# Nanobody substitutions at the interface with MazF

The nanobody covered a surface of the Flavobacteriaceae mRNA interferase MazF made up of an exposed loop, a hydrophobic patch and an acidic edge where a strand ran into a helix. Nothing was measured at the bench: all structures and effects on binding were computed.

Target sequence: MKKGDIMLIPFPFTNLKGTKRRPAVILYKGESDVIVSFITSKIVRGNTQDLLVQPDVANGLKKPSLIKTHKIATLETELIIGKIGAINKDQIHELNLKLKRILGL

Starting nanobody: QVQLVESGGGLVQAGGSLRLSCAASGFTVSDAIIAWFRRAPGKEREFVAAIYSVFGKTYYTDSVKGRFTISRDHAKNTVSLQMNSLRPEDTAVYYCARFRPTRGLGTESAYGYWGQGTRVTVSA

Structure prediction before any mutation:
Amino acid sequence: MKKGDIMLIPFPFTNLKGTKRRPAVILYKGESDVIVSFITSKIVRGNTQDLLVQPDVANGLKKPSLIKTHKIATLETELIIGKIGAINKDQIHELNLKLKRILGL
Amino acid sequence: QVQLVESGGGLVQAGGSLRLSCAASGFTVSDAIIAWFRRAPGKEREFVAAIYSVFGKTYYTDSVKGRFTISRDHAKNTVSLQMNSLRPEDTAVYYCARFRPTRGLGTESAYGYWGQGTRVTVSA
């Protein structure tokens, strides 16, 4: 797995009986962990800090989605359920610009 | 190698408090899902609490909600269980474990690494 890959990660239900899967894009692959940005299909009008991604065969998304540039986390690699696709080089470039802005770099 | 070591068990009077600690090595607790389970005498191991710090989520079985608090210490790489208002029925061996994303969080078989347990006795 590498930067730009879209992965599924577990989100346990509050009833403790099952696990939901949430998409996230890889920002950095470490030795035993990854840094990700979470993806949501909940579109908020006027949101310019996040990257809008239209669904396609390459990225594996089912709906128009936002990569949430401020929803960043480190996860153990063993928590990753699987890969569903990747964003393209132009989208990685745009994501980098948005991340630089929000992180003050 | 992944290891989990529980500590902080002991004898306490009903209504009292106790703090258990789970020290982890071979992985970072803040990057994982860690749970506490307990086994009372003559009973099967049951889920108590879990922490998934990535989402800021904690989970509790109904019988301990409001009395127990699970937390982590990133610097010490530990997960703790603060147990307040203890009752005789909380008497058990308490185990910590690391989740593997195969089934629900409260299911014992969804955990691949276990500590050896720490005994908690609550006297009337």

Initially, CDR1 lay against target L75, E76 and L79, CDR2 covered target P10, F11, P12 and F38, and CDR3 stretched from target L16 to E78. Each mutant was built on, and compared with, the current lead, meaning the best design up to that point. All substitutions were in the binder.

## CDR1 and the acidic edge

The binder was altered by D31L/V54Y, and its predicted grip stayed about the same. In CDR1, D31 had placed a negative charge near target D33 and E76. Leucine removed it and rested against target D33 and T74 instead of L75 and E76, keeping the backbone hydrogen bond to E76. In CDR2, Y54 extended valine's contact with target L75 to F38 and L79 and hydrogen-bonded to the target P10 backbone. These additions brought no net benefit, and the starting design remained the current lead.

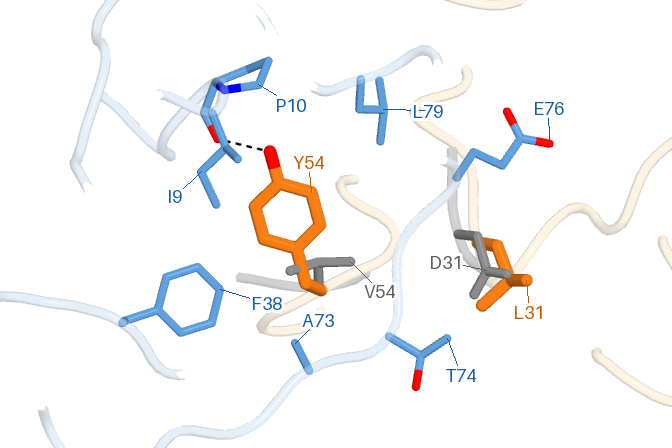
D31L/V54Y near target P10, F38, T74, E76 and L79, with old side chains gray, new ones orange and target residues blue. Each close-up shows one of several predicted models, with close polar atoms joined by dashes; the text follows the consensus of the predictions, so the two can differ.

With F27Y/D31A in place, the binder was predicted to outbind the current lead by a wide margin. In CDR1, Y27 leaned on target E76, which phenylalanine had only grazed. A31 fitted against target T74, L75 and E76 and kept the backbone bond. Relief of charge repulsion plausibly helped, although D31L/V54Y had removed the same charge without benefit, and neither substitution was tested alone. Both were carried forward.

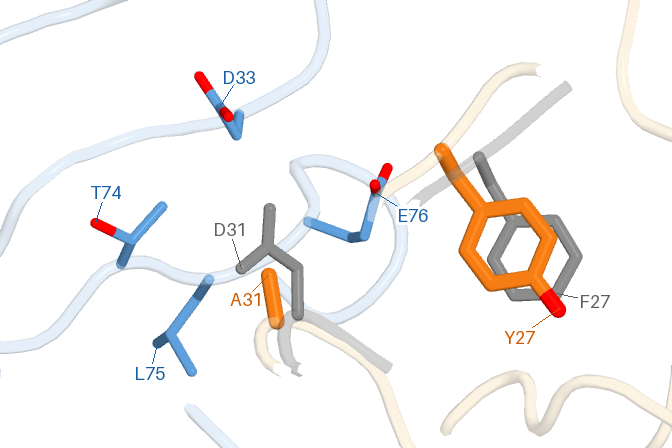
F27Y/D31A beside target D33, T74, L75 and E76.

## The exposed loop and its surroundings

G104Y, compared with the current lead, was predicted to reduce affinity sharply. This CDR3 glycine had skimmed target residues L16 to T19, whereas tyrosine pressed against K17 and T19. Glycine tolerates backbone shapes that other residues resist, and may have helped binder L105 and G106 form their backbone bonds with target L16.

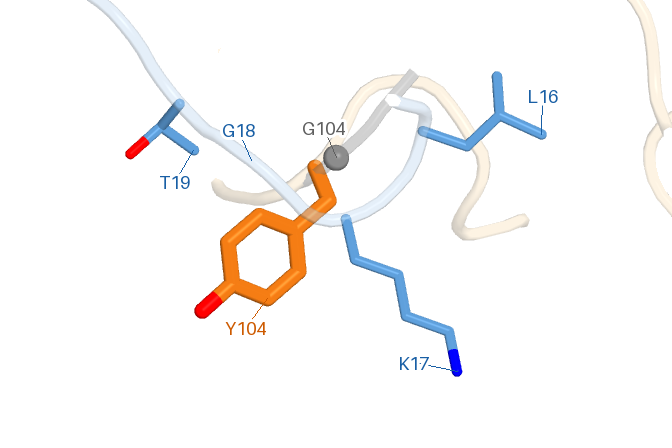
G104Y beside target L16, K17, G18 and T19.

For A31Y/G104I, the prediction was much weaker binding. The mutant could not be placed reliably on the target, so its contacts could not be interpreted. A need for glycine at position 104 would fit, but this pair did not separate the two effects.

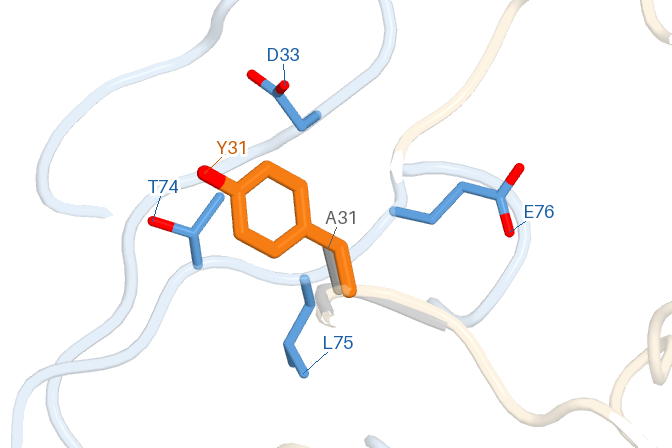
A31Y, from A31Y/G104I, with target D33, T74, L75 and E76.

Changing CDR2 by Y59V greatly loosened the modelled grip. Tyrosine had lain against target F13 and hydrogen-bonded to its backbone, while valine touched target L16 instead. The loss of the ring's reach and its hydroxyl probably mattered, and the backbone bond from binder T28 to target E76 also disappeared.

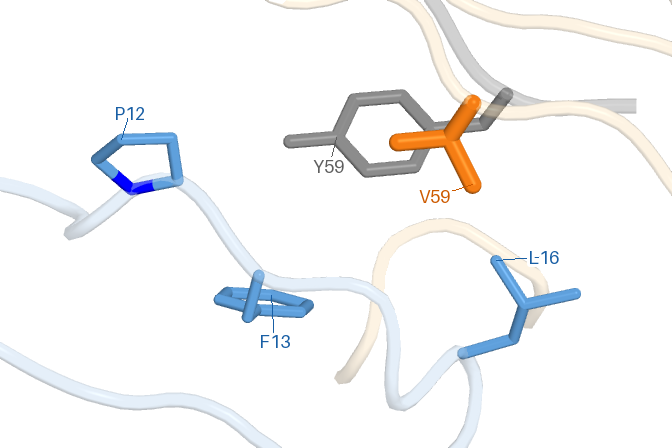
Y59V with target P12, F13 and L16.

Carrying I33L, the binder was predicted to fall far below the current lead. This CDR1 isoleucine had rested on target L79, but leucine only brushed target F13 and L79, and the bond from binder T28 was again lost. As both side chains are hydrophobic and equal in size, the position of the branch seemed important.

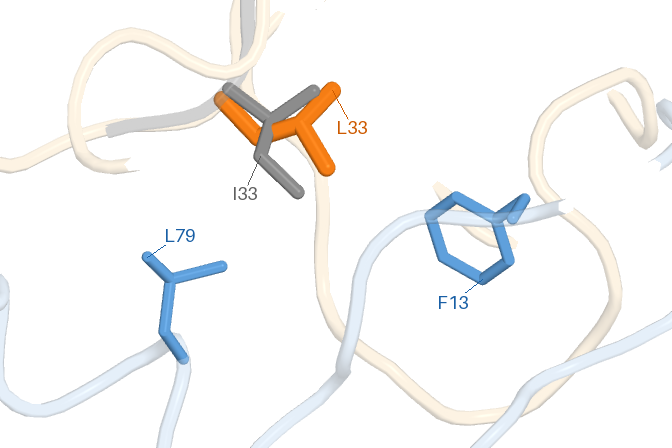
I33L with target F13 and L79.

## CDR3 and the target helix

R100N was predicted to reduce affinity relative to the current lead. Both side chains at this CDR3 position made only glancing contact with target E78, so direct contacts did not explain the decline. Losing a positive charge near an acidic surface was one possible cause.

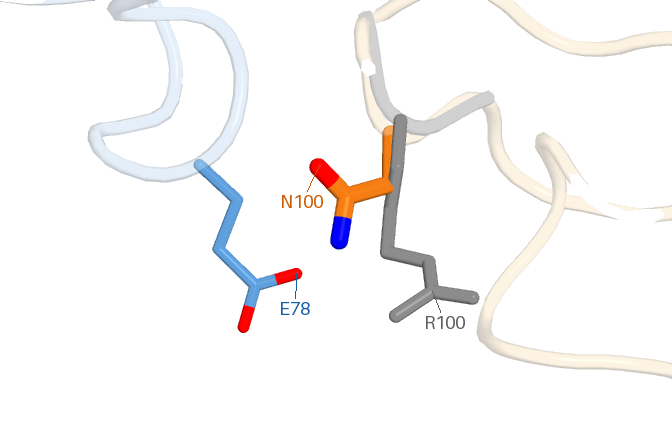
R100N near target E78.

For G112R, the computed verdict was better binding, and this mutant became the current lead. Neither residue at this CDR3 position contacted the target consistently. Elsewhere, binder I33 and Y52 gained contact with target F13, and binder R98 with target E76, while binder T28 lost its backbone bond. The added charge may have favored the acidic edge from a distance, consistent with R100N.

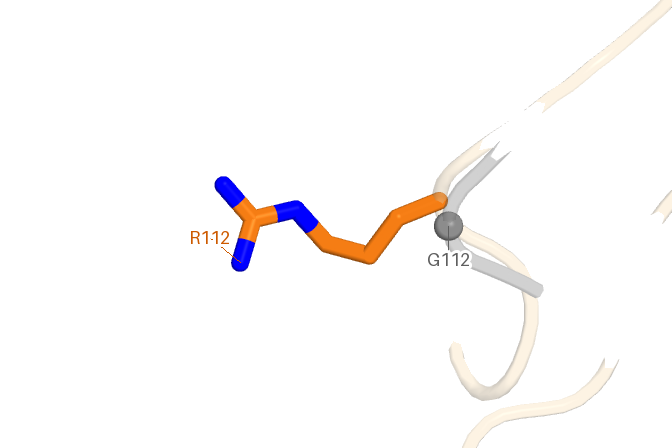
G112R, with no target residue close enough to be drawn.

The substitutions A31K/R98Y loosened the predicted hold considerably. K31 formed a salt bridge with target D33 and retained alanine's backbone bond. In CDR3, however, R98 had formed salt bridges with target E76 and E78, and tyrosine offered only a hydrogen bond to the former and contact with the latter. The lost charge pairing was a likely cost, though it was not isolated.

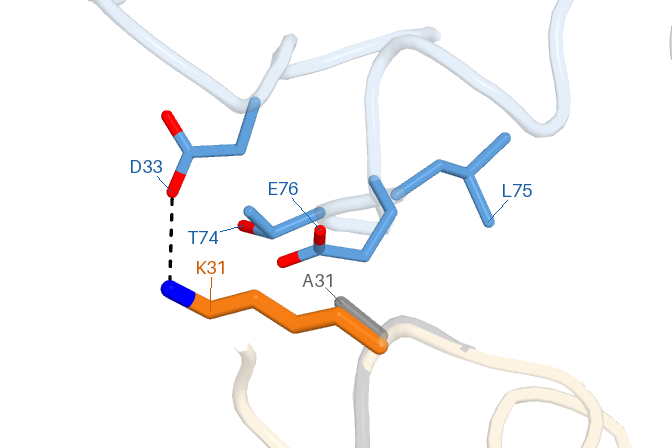
A31K, from A31K/R98Y, with target D33, T74, L75 and E76.

With F99W/P101R in CDR3, the binder was expected to trail the current lead by a long way. P101 had nestled against target P10, L79 and I81, whereas arginine found no lasting contact. Position 99 moved from target F13 to P10 and L79 on becoming tryptophan. Arginine probably suited this hydrophobic patch poorly, but the larger ring may also have displaced the loop.

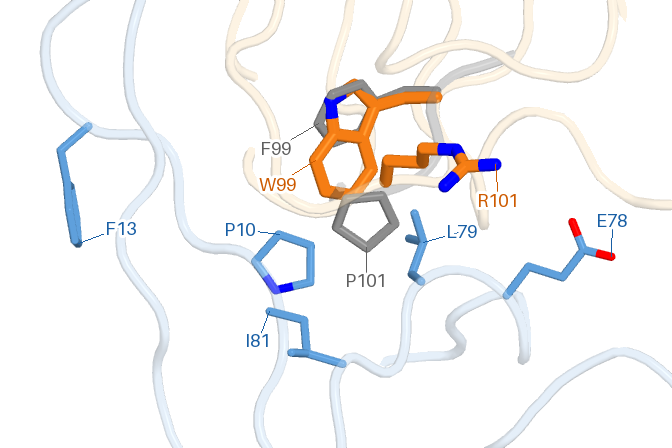
F99W/P101R with target P10, F13, E78, L79 and I81.

Y59F/P101F was predicted to lower affinity greatly against the current lead. No dependable model of the complex emerged. The pair removed both the hydroxyl that had bonded to the target F13 backbone and the proline that had sat on the hydrophobic patch, and either loss could have been responsible.

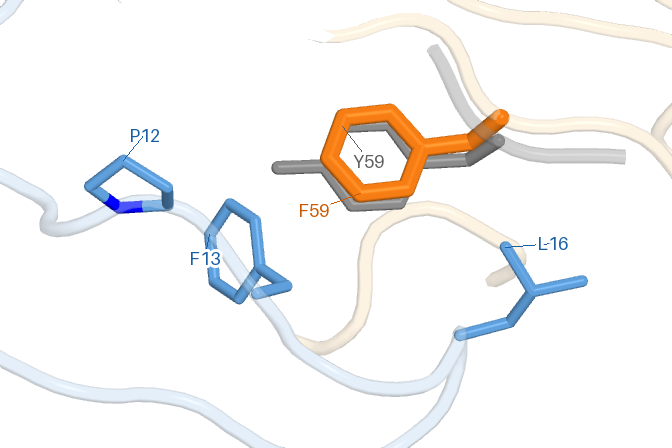
Y59F, from Y59F/P101F, with target P12, F13 and L16.

## The strand around target E76

For Y27F/A31R, the prediction was weaker binding. F27 met target E76 more fully than tyrosine did in the current lead, and R31 gained a salt bridge to target D33. Meanwhile, binder A32 and R98 lost close contact with target E76, and binder R100 lost a salt bridge it had been making with target E78. These contacts did not clearly identify the cause.

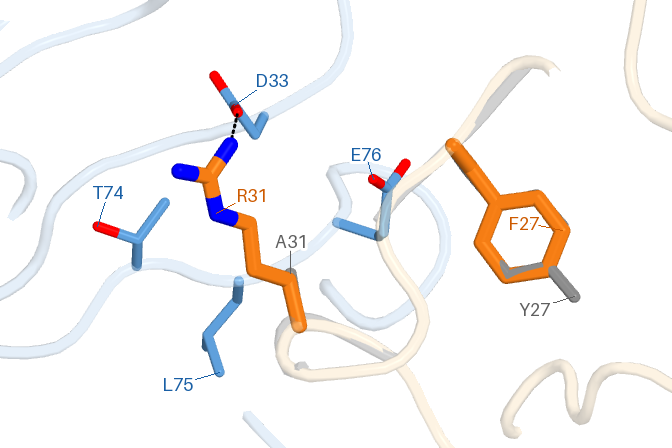
Y27F/A31R with target D33, T74, L75 and E76.

Introducing A31N/V54Y markedly weakened the computed grip. N31 kept alanine's contacts and added a hydrogen bond to target D33. Y54 reached beyond target L75 to F38 and A73 and bonded to the target I72 backbone. The richer contacts did not explain the loss, although a cost of bulk at position 54 would also fit D31L/V54Y, where charge removal might have offset it.

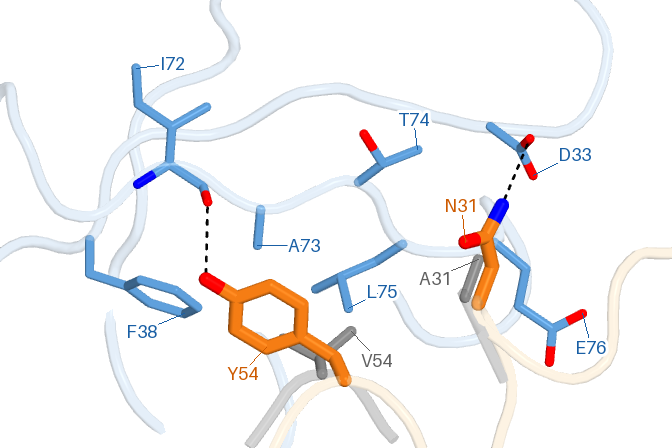
A31N/V54Y with target D33, F38, I72, A73, L75 and E76.

With R98Y/P101M, the binder was predicted to underperform the current lead severely. Y98 replaced the salt bridges to target E76 and E78 with a hydrogen bond to E76, and M101 failed to maintain proline's contacts with target P10, L79 and I81. Hydrophobicity alone thus seemed insufficient to hold position 101 on that patch, though the loss could not be assigned to either substitution.

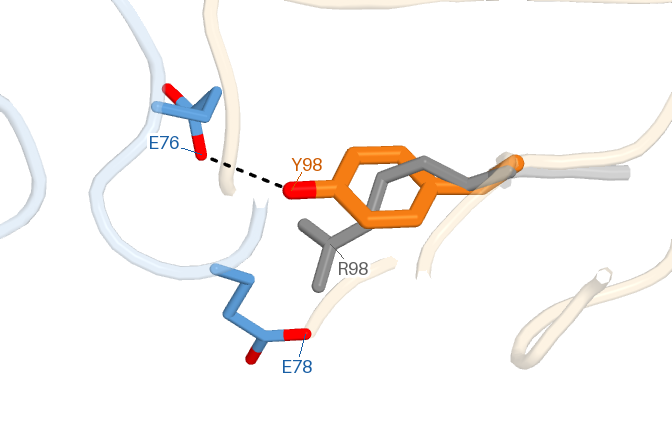
R98Y, from R98Y/P101M, with target E76 and E78.

A31Y alone was predicted to preserve affinity at about the level of the current lead, and was not retained. Tyrosine kept alanine's contacts and backbone bond while also reaching target D33. Position 31 could therefore accommodate a large ring, which pointed to G104I as the likelier liability in A31Y/G104I.

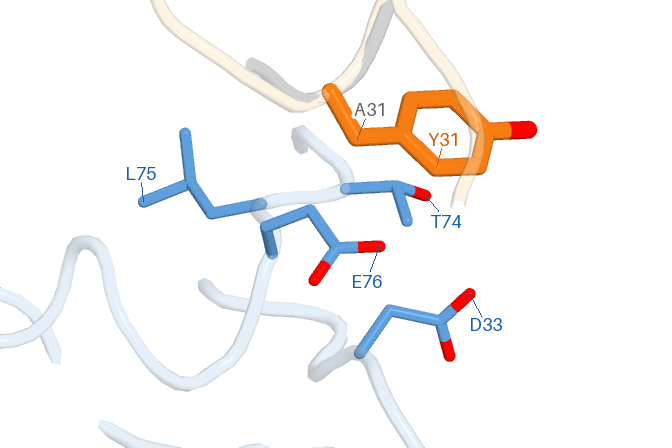
A31Y with target D33, T74, L75 and E76.

## CDR3 beside target L16 and K17

For T107S, the model indicated no appreciable difference, and the current lead stood. Threonine and serine at this CDR3 position both touched target L16 only lightly, suggesting that the methyl group contributed little.

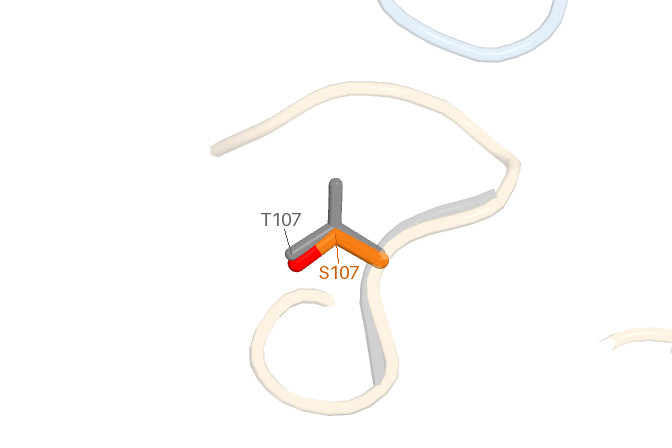
T107S, with no target residue near enough to be shown.

The binder was altered by Y27F/T107Y, which tightened its predicted grip, and both substitutions were kept. Y107 lay against target K17, where threonine had merely grazed L16. F27 settled on target E76, and binder T28 regained its backbone bond. An aromatic ring can rest favorably along the hydrocarbon part of lysine, but T107Y was not tested alone. Binder A32, R98 and R100 lost the same contacts as in Y27F/A31R, so those losses were unlikely to explain that mutant's decline by themselves.

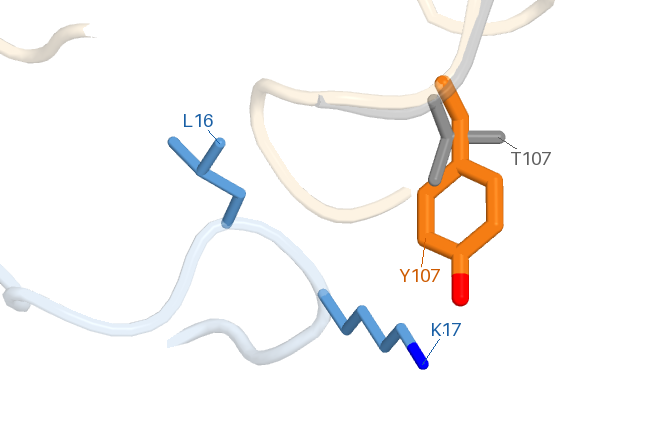
T107Y, from Y27F/T107Y, with target L16 and K17.

## The interface as a whole

The Y27F/T107Y mutant was the best design overall and was predicted to bind far better than the starting nanobody. With position 27 back to phenylalanine, it differed from the start by D31A/T107Y/G112R. In its model, binder R112 formed a salt bridge with target E78.

Final sequence: QVQLVESGGGLVQAGGSLRLSCAASGFTVSAAIIAWFRRAPGKEREFVAAIYSVFGKTYYTDSVKGRFTISRDHAKNTVSLQMNSLRPEDTAVYYCARFRPTRGLGYESAYRYWGQGTRVTVSA

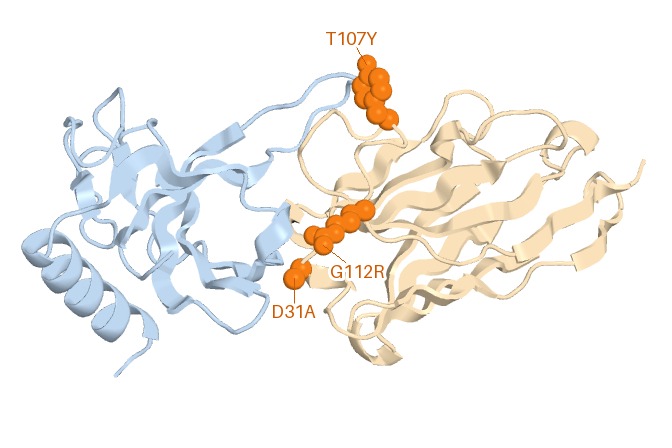
The final complex, with the target pale blue, the binder pale orange and the side chains of D31A/T107Y/G112R as orange spheres.

At the target's acidic edge, the predictions favored arginine at binder positions 98, 100 and 112, and an uncharged residue at 31 whose backbone bonded to target E76. Alanine and tyrosine served about equally there, while mutants carrying lysine, arginine or asparagine fared worse, each alongside another substitution. On the hydrophobic patch, the favored design used compact side chains: binder I33 against target L79, binder V54 against target L75, and binder P101 against target P10, L79 and I81. Of these, only I33 was tested singly.

Along the exposed loop, the predictions favored binder Y59 bonded to the target F13 backbone, glycine at 104 and possibly an aromatic ring at 107, with binder F47, Y52 and F55 supplying aromatic contacts that were never varied. They argued against negative charge at 31, loss of CDR3 arginines, altered branching at 33, a short side chain at 59, and bulk at 101 or 104. Added contacts alone were a poor guide to predicted affinity.